# Tuning a nanobody against Cas2

The target is Cas2, a CRISPR-associated endoribonuclease from Pseudomonadota: MIPQPEILMSVYLIAYDLVEEKKNAQIDYQRLWDELRRLGAHRTQLSTWLINVTNTPQELVEHFRDFVDHNDRIWVTKVFRGERWFVNAMAGTNKWLEANPPEPR

The starting design is a nanobody, numbered sequentially along its chain: QVKLQESGGGLVQPGGSLRLSCASSVPLSSIKVAGWYRQAPGKQRELVAGISGGGSTTYADSVKGRFTISRDDAKNTVFLQMNSLTTEDTAVYYCNALAEVNGLQGLYWGQGTQVTVSS

Predicted starting complex, target first:
Amino acid sequence: MIPQPEILMSVYLIAYDLVEEKKNAQIDYQRLWDELRRLGAHRTQLSTWLINVTNTPQELVEHFRDFVDHNDRIWVTKVFRGERWFVNAMAGTNKWLEANPPEPR
Amino acid sequence: QVKLQESGGGLVQPGGSLRLSCASSVPLSSIKVAGWYRQAPGKQRELVAGISGGGSTTYADSVKGRFTISRDDAKNTVFLQMNSLTTEDTAVYYCNALAEVNGLQGLYWGQGTQVTVSS
Repeated sequence: MIPQPEILMSVYLIAYDLVEEKKNAQIDYQRLWDELRRLGAHRTQLSTWLINVTNTPQELVEHFRDFVDHNDRIWVTKVFRGERWFVNAMAGTNKWLEANPPEPR
Repeated sequence: QVKLQESGGGLVQPGGSLRLSCASSVPLSSIKVAGWYRQAPGKQRELVAGISGGGSTTYADSVKGRFTISRDDAKNTVFLQMNSLTTEDTAVYYCNALAEVNGLQGLYWGQGTQVTVSS
């Protein structure tokens, strides 16, 4: 419990992975995808989404872990202005980043 | 700080009804989306129902036709009406919201309210 006098939005990249014994990824991840869309996240790759919130990475992992199986992998990392690059991101990614600009390091 | 407070849980017989309330410390105009989640013992938390600021609703398949989410801006409250309850509905129910205050949006959770369906 640490009070923070300056509250800032952070852009996070959320990545997840299907553990190999599960072969039906579309059905397995539909709960996660629905929740990400409901919360306004943007899908930039098949297993990678962007979200812009004041929460910590731990809060995000703890929230989204309930939407996948306990063996599935979730990684959340902050995205900084000038410290990312991509090619062929899913449609709408540049527009989303213009509306949700990452903070500088 | 955005605070969410659930109420209305309790013990009810199968076939009965309960209405859950989620009171918000901020106007509902600040709530971009809200939802009710539930977690039964030993299970993952699941989204039961969601409602947007524009009033669009979504429901888990297991509750469609039995549960209704609604919002009342005058009461600053999101409701979950639960009808035709079964023992499978026994869980802690949580209110959750994505709220934007002063240009800052964040995800907030309530502490939960227990619903127990038992004969």

The nanobody's CDR3 lies along the target's N52–N55 loop and reaches I7 and M9, with L98 and L107 against target L39. Its framework covers the neighbouring helices: Y37 hydrogen-bonds to target E35 and R38, Q44 and R45 meet D66, and W109 rests on H63.

All structures and outcomes here are computed, with predicted complexes assessed at the interface, and none is measured. Each mutant is compared with its parent, the best design so far.

## 1. L104G/Y108G

In CDR3, L104 packs against target I7, M9 and T54, while Y108 only grazes T54. Replacing both with glycine is predicted to impair binding severely, and no reliable pose emerges. Lost packing and a floppier loop could both contribute.

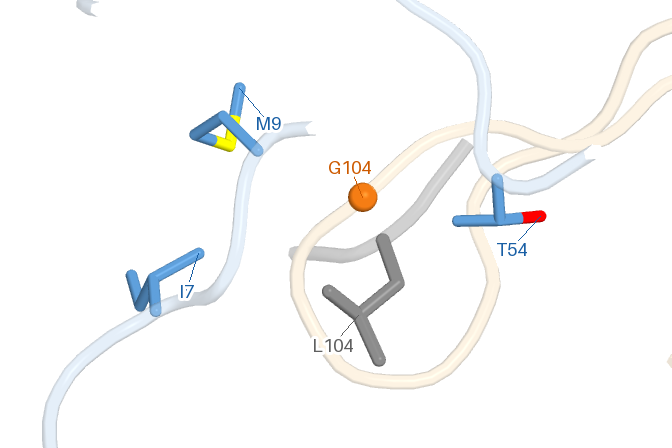
L104G beside target I7, M9 and T54, with the old side chain gray, the new residue orange and the target blue. Throughout, dashed lines are the polar contacts of just the one model drawn; the text follows the consensus of the predictions, so the two can differ.

## 2. L104V/G106L

This mutant shortens the same leucine and adds bulk at G106, which brushes target T54 and N55. It is expected to be a much weaker binder. The model cannot place it confidently, so contacts offer no explanation.

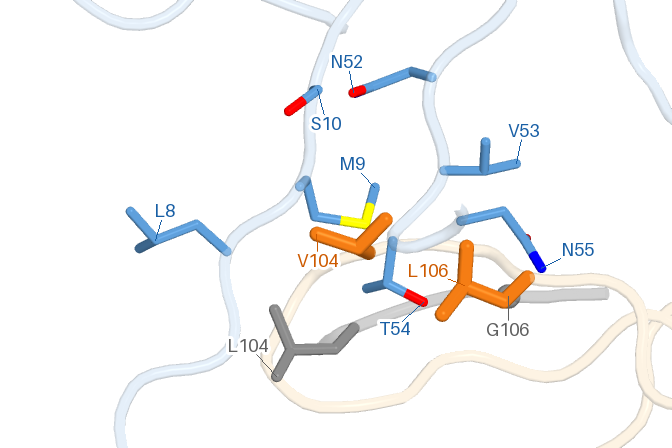
L104V/G106L laid onto the parent's pose, near target M9, T54 and N55.

## 3. L104R/L107W

L104 trades its greasy contacts for a charged side chain, and tryptophan replaces L107, which packs on target L39 and H63. The pair is predicted to impair binding sharply, leaving the pose uncertain. Tryptophan may be too large here, though neither substitution is isolated.

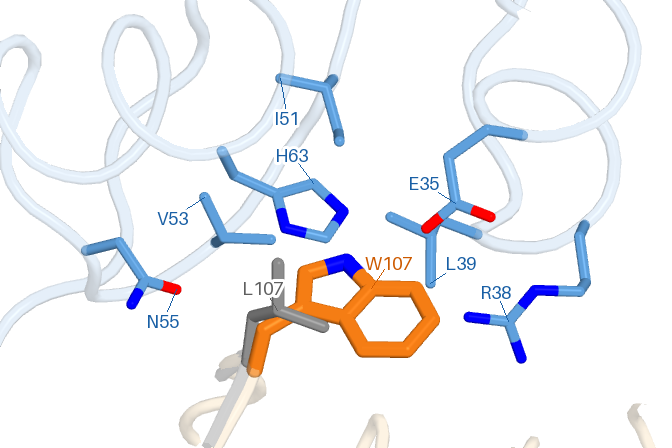
L107W laid onto the parent's pose, among target L39, V53, N55 and H63.

## 4. N96Y/Q105F

Two CDR3 amides become aromatic: N96 hydrogen-bonds to target R38, and Q105 to the backbone of target N52, besides packing on M9. A far weaker binder is expected, with no trustworthy pose. Either ring could disrupt these polar contacts.

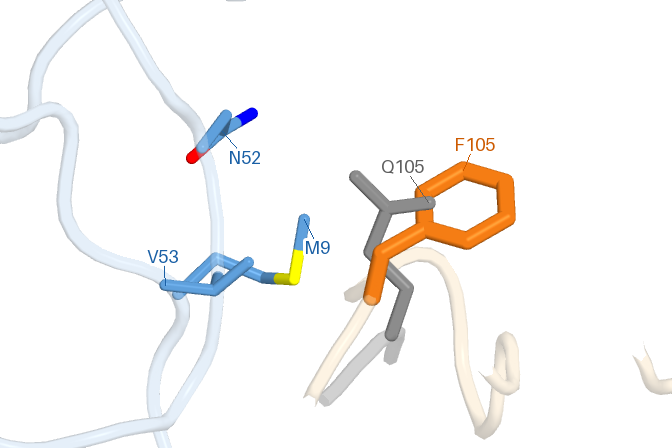
Q105F laid onto the parent's pose, beside target M9, N52 and V53.

## 5. G106K

G106, barely in touch with target T54 and N55, becomes lysine. This is predicted to improve binding, and the mutant becomes the parent. K106 packs against N55, probably supplying surface that glycine lacks, although L104 and Q105 lose their packing on target M9.

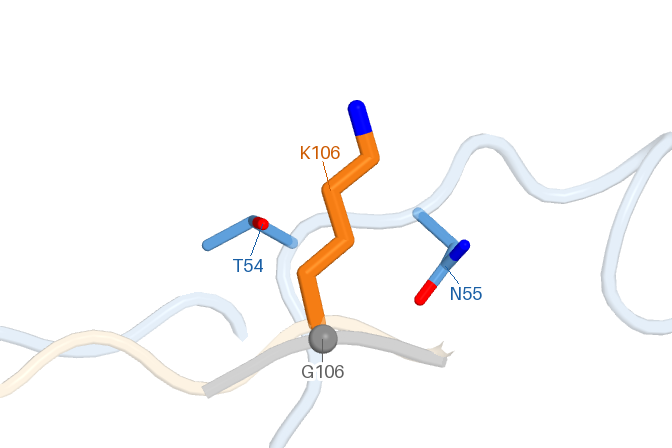
G106K next to target T54 and N55.

## 6. G50S/L107I

G50 in CDR2 has no steady contact, while L107 packs on target L39 and H63 and bonds to N55 through its backbone. The mutant is expected to be a much stronger binder, so both substitutions carry forward.

S50 adds a hydrogen bond to target R38, as binder A34 loses its backbone bond to that arginine. I107 keeps the N55 bond and shifts its packing to V53 and N55. Either substitution could drive the gain.

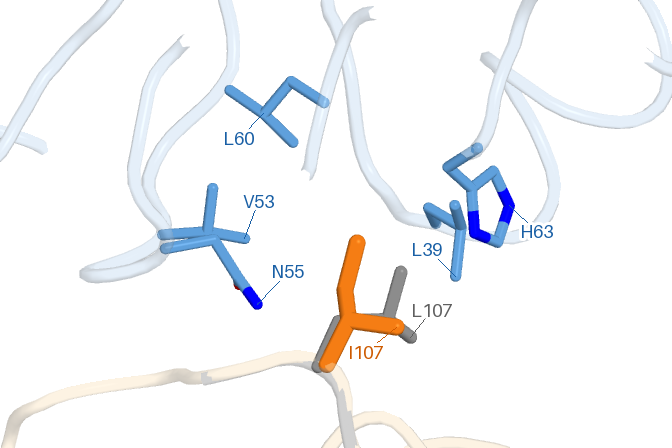
L107I among target L39, V53, N55 and H63.

## 7. L104R

By now L104 only skims target I7, L8 and T54. Arginine is predicted to improve binding and joins the parent. It packs on T54 and forms a salt bridge with target E103, apparently a better use of the position. That casts suspicion on the tryptophan in mutant 3, although the parent there was different.

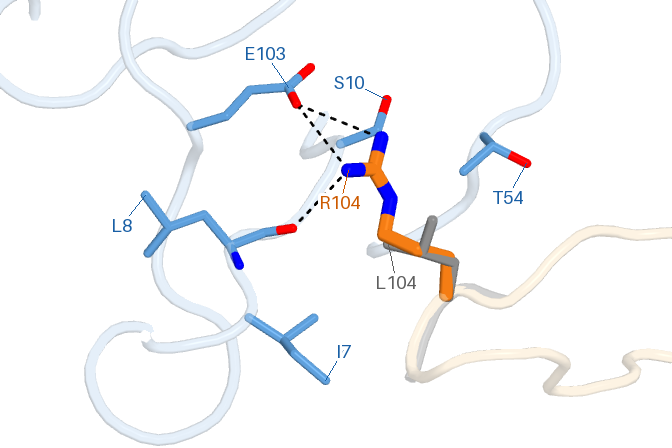
L104R near target I7, L8, T54 and E103.

## 8. A34G

A34 in CDR1 makes only glancing contact with target R38. Glycine leaves predicted binding essentially unchanged, and the parent stays. The contact remains marginal, suggesting that the methyl group contributes little.

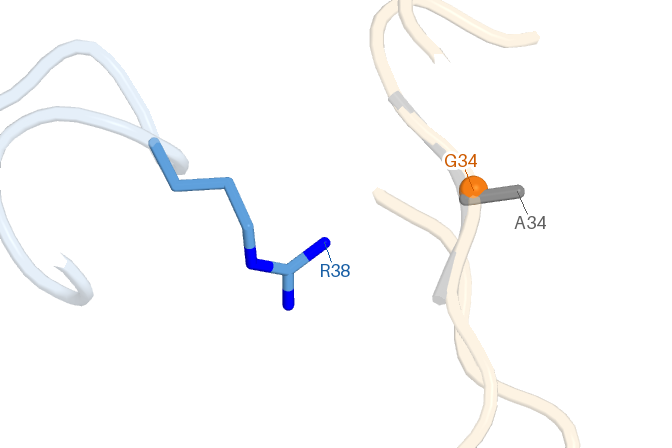
A34G beside target R38.

## 9. L98F

L98 in CDR3 rests on target L39. With phenylalanine, the nanobody is expected to be a far weaker binder. The ring keeps L39 and also reaches V53, and the framework gains contacts, so contacts alone do not explain the loss. Crowding is one possibility.

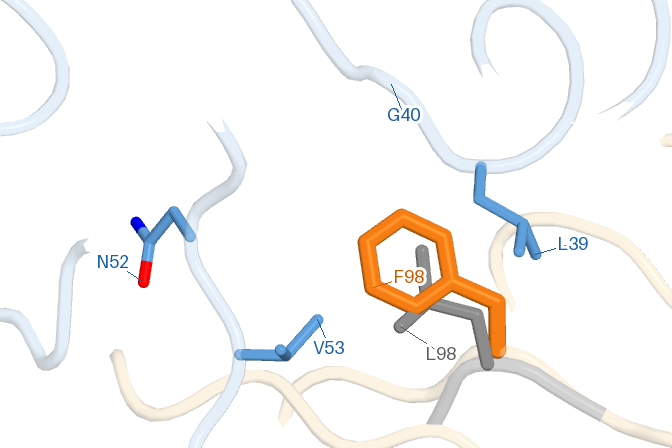
L98F near target L39 and V53.

## 10. K106Y

Tyrosine replaces the lysine lying against target N55. The swap is predicted to impair binding. Y106 packs on T54 and N55 and hydrogen-bonds to target E59, but Q105 loses its packing on target N52. A rigid ring may disturb the loop, or lysine's charge may suit the nearby glutamate better.

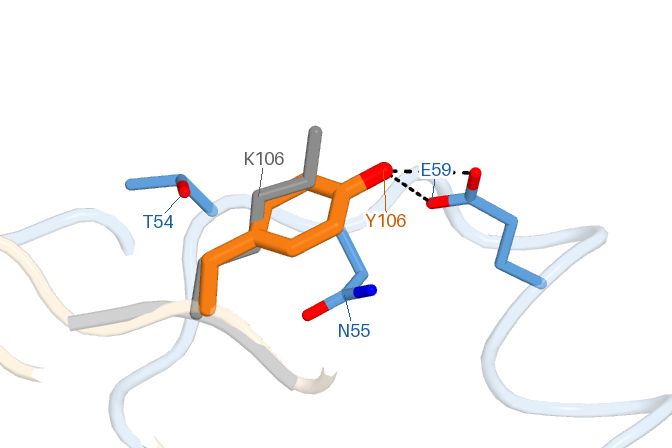
K106Y with target T54, N55 and E59.

## 11. K106G

The same lysine, packed on target N55, reverts to glycine. A weaker binder is expected. Only faint contact with T54 and N55 remains, supporting the idea that lysine's side chain matters.

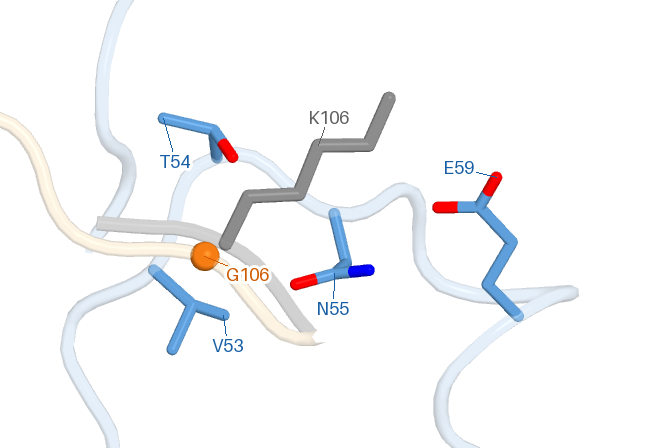
K106G near target T54, N55 and E59.

## 12. N96D

N96, a hydrogen-bond partner of target R38, takes on a negative charge. Predicted binding stays about level, and the parent is kept. D96 forms a salt bridge with R38 but sits close to the target's negative E35, and S50 loses its bond to R38. These effects plausibly cancel.

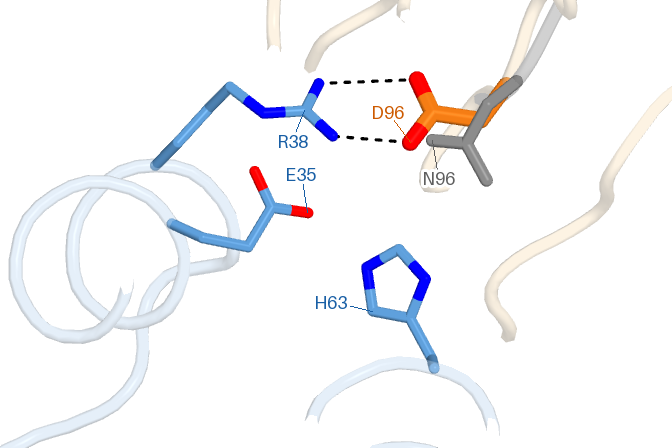
N96D near target E35, R38 and H63.

## 13. I107V

I107 now packs on target L39, V53 and N55. Trimming it to valine is predicted to impair binding. V107 retains L39 and the backbone bond to N55 but stops packing on V53 and N55, so it seems too short to fill the site.

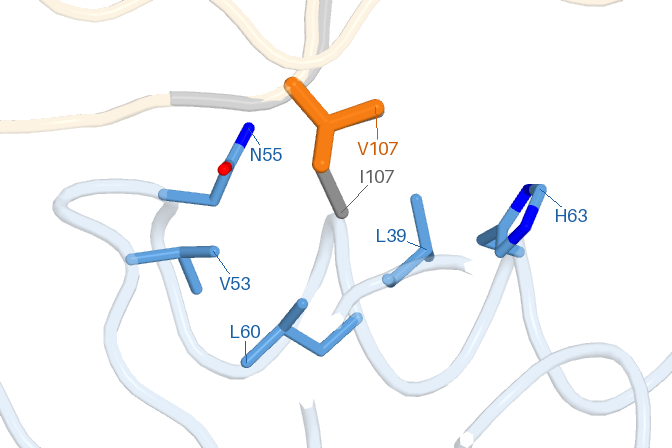
I107V among target L39, V53 and N55.

## 14. S50H/I107L

Histidine replaces S50, which bonds to target R38, and leucine replaces I107, which spans target L39, V53 and N55. This mutant is expected to be a weaker binder. H50 packs on R38 without the hydrogen bond, while L107 swaps packing on V53 and N55 for H63. Either loss could be responsible.

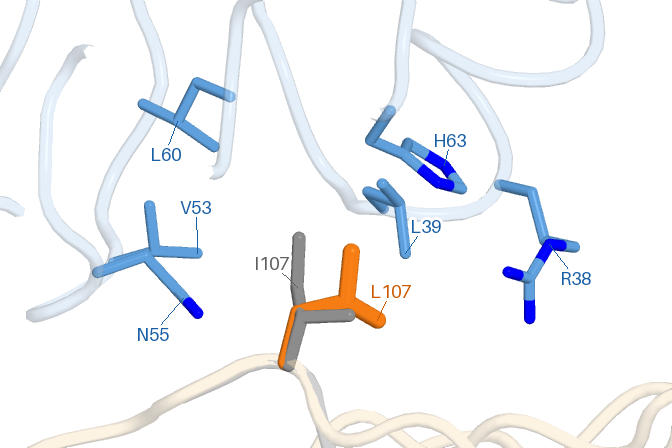
I107L among target L39, V53, N55 and H63.

## 15. S50T

Threonine keeps the hydroxyl that S50 offers target R38 and adds a methyl group. It is predicted to impair binding. T50 merely packs on R38, and Q105 loses a backbone hydrogen bond to target T54. The extra branch may keep the hydroxyl from lining up.

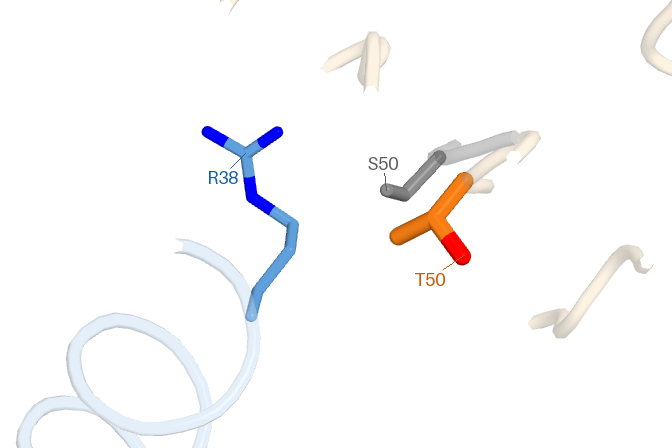
S50T beside target R38.

## 16. R104Y

R104 lies on target T54 and pairs with E103. Tyrosine is expected to make a weaker binder. It packs on I7 and T54, but the salt bridge goes, as does Q105's packing on target N52. Charge appears to be worth more here than hydrophobic contact.

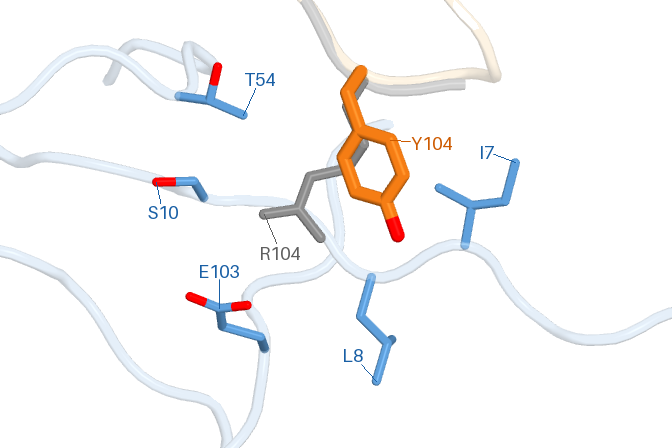
R104Y near target I7, T54 and E103.

## 17. S50I

The serine bonded to target R38 becomes a purely hydrophobic isoleucine. This is predicted to impair binding heavily. Like histidine and threonine, I50 packs on R38 without a hydrogen bond, suggesting that the site needs something both small and polar.

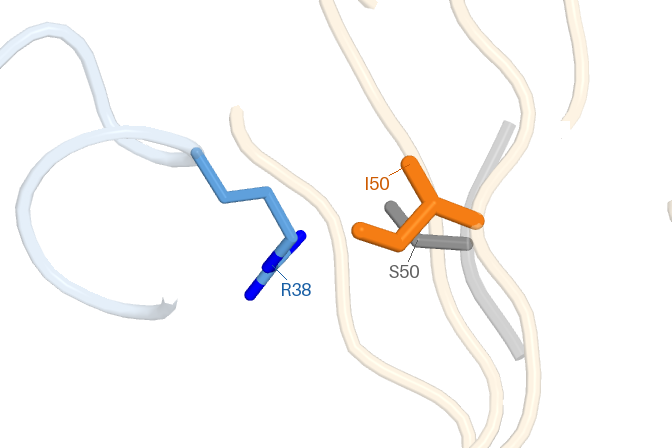
S50I beside target R38.

## 18. R104P/I107L

Proline replaces R104, the partner of target E103, while I107, against target L39, V53 and N55, returns to leucine. Expected binding is much weaker. P104 keeps T54 but loses the salt bridge, and L107 again packs on L39 and H63. Proline may also constrain the backbone, though the effects cannot be separated.

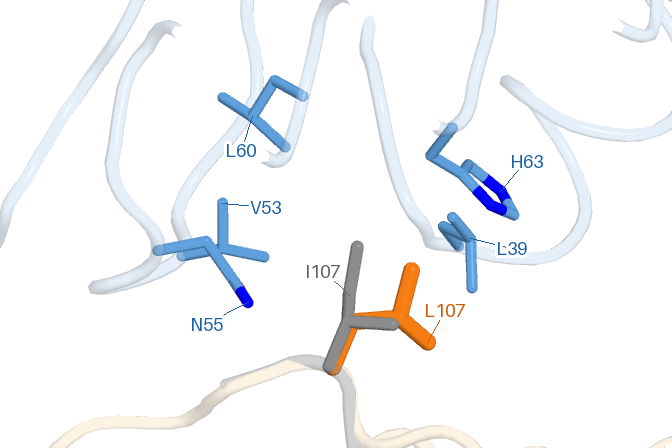
I107L with target L39, V53, N55 and H63.

## 19. N102D

N102 in CDR3 has no lasting contact with the target. Aspartate is predicted to make little difference to binding, and the parent stands. D102 also stays clear of the target, which probably explains the indifference.

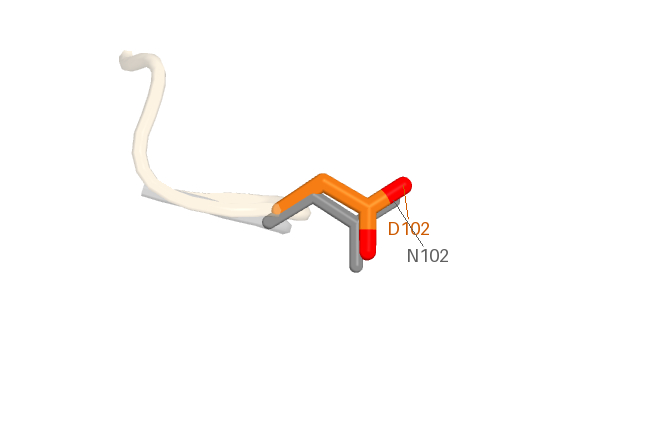
N102D, with no target residue close enough to draw.

## What Cas2 wants from a binder

The best design is mutant 7, carrying G50S/L104R/G106K/L107I: QVKLQESGGGLVQPGGSLRLSCASSVPLSSIKVAGWYRQAPGKQRELVASISGGGSTTYADSVKGRFTISRDDAKNTVFLQMNSLTTEDTAVYYCNALAEVNGRQKIYWGQGTQVTVSS

It has a confidently modelled interface and is expected to be a much stronger binder than the starting design.

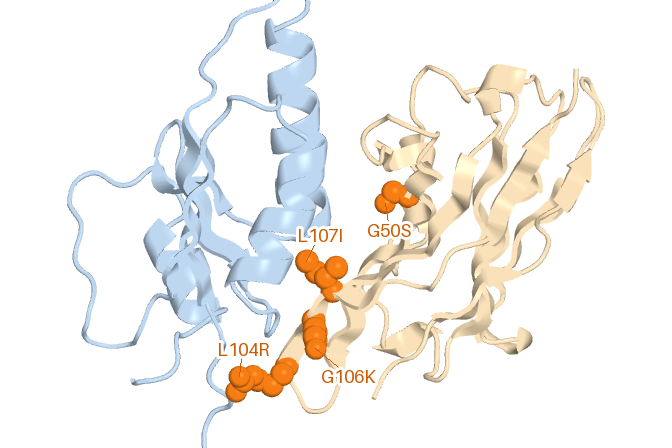
The final complex, with Cas2 pale blue, the nanobody pale orange and the changed side chains as orange spheres.

The predictions favor surrounding target R38 with hydrogen-bonding partners: the binder's Y37, N96 and a small serine at 50. Larger residues at 50 lose the bond, and a negative charge at 96 brings no net gain, perhaps because target E35 is so close.

Along the target's N52–N55 loop, they favor a CDR3 held by hydrogen bonds from Q105 and the backbone of 107. Arginine at 104 reaches target E103, lysine at 106 lies on N55, and isoleucine at 107 fits L39, V53 and N55 better than valine does. Leucine suits 98, against target L39. Framework Q44, R45 and W109 cover target D66 and H63, though they were never varied, while the substitutions at 34 and 102 matter little.

Avoid aromatic rings at 98, 104 and 106, and avoid stripping 106 back to glycine. Here, touching more of the target is no guarantee of stronger predicted binding, and side-chain size and chemistry appear to count for more.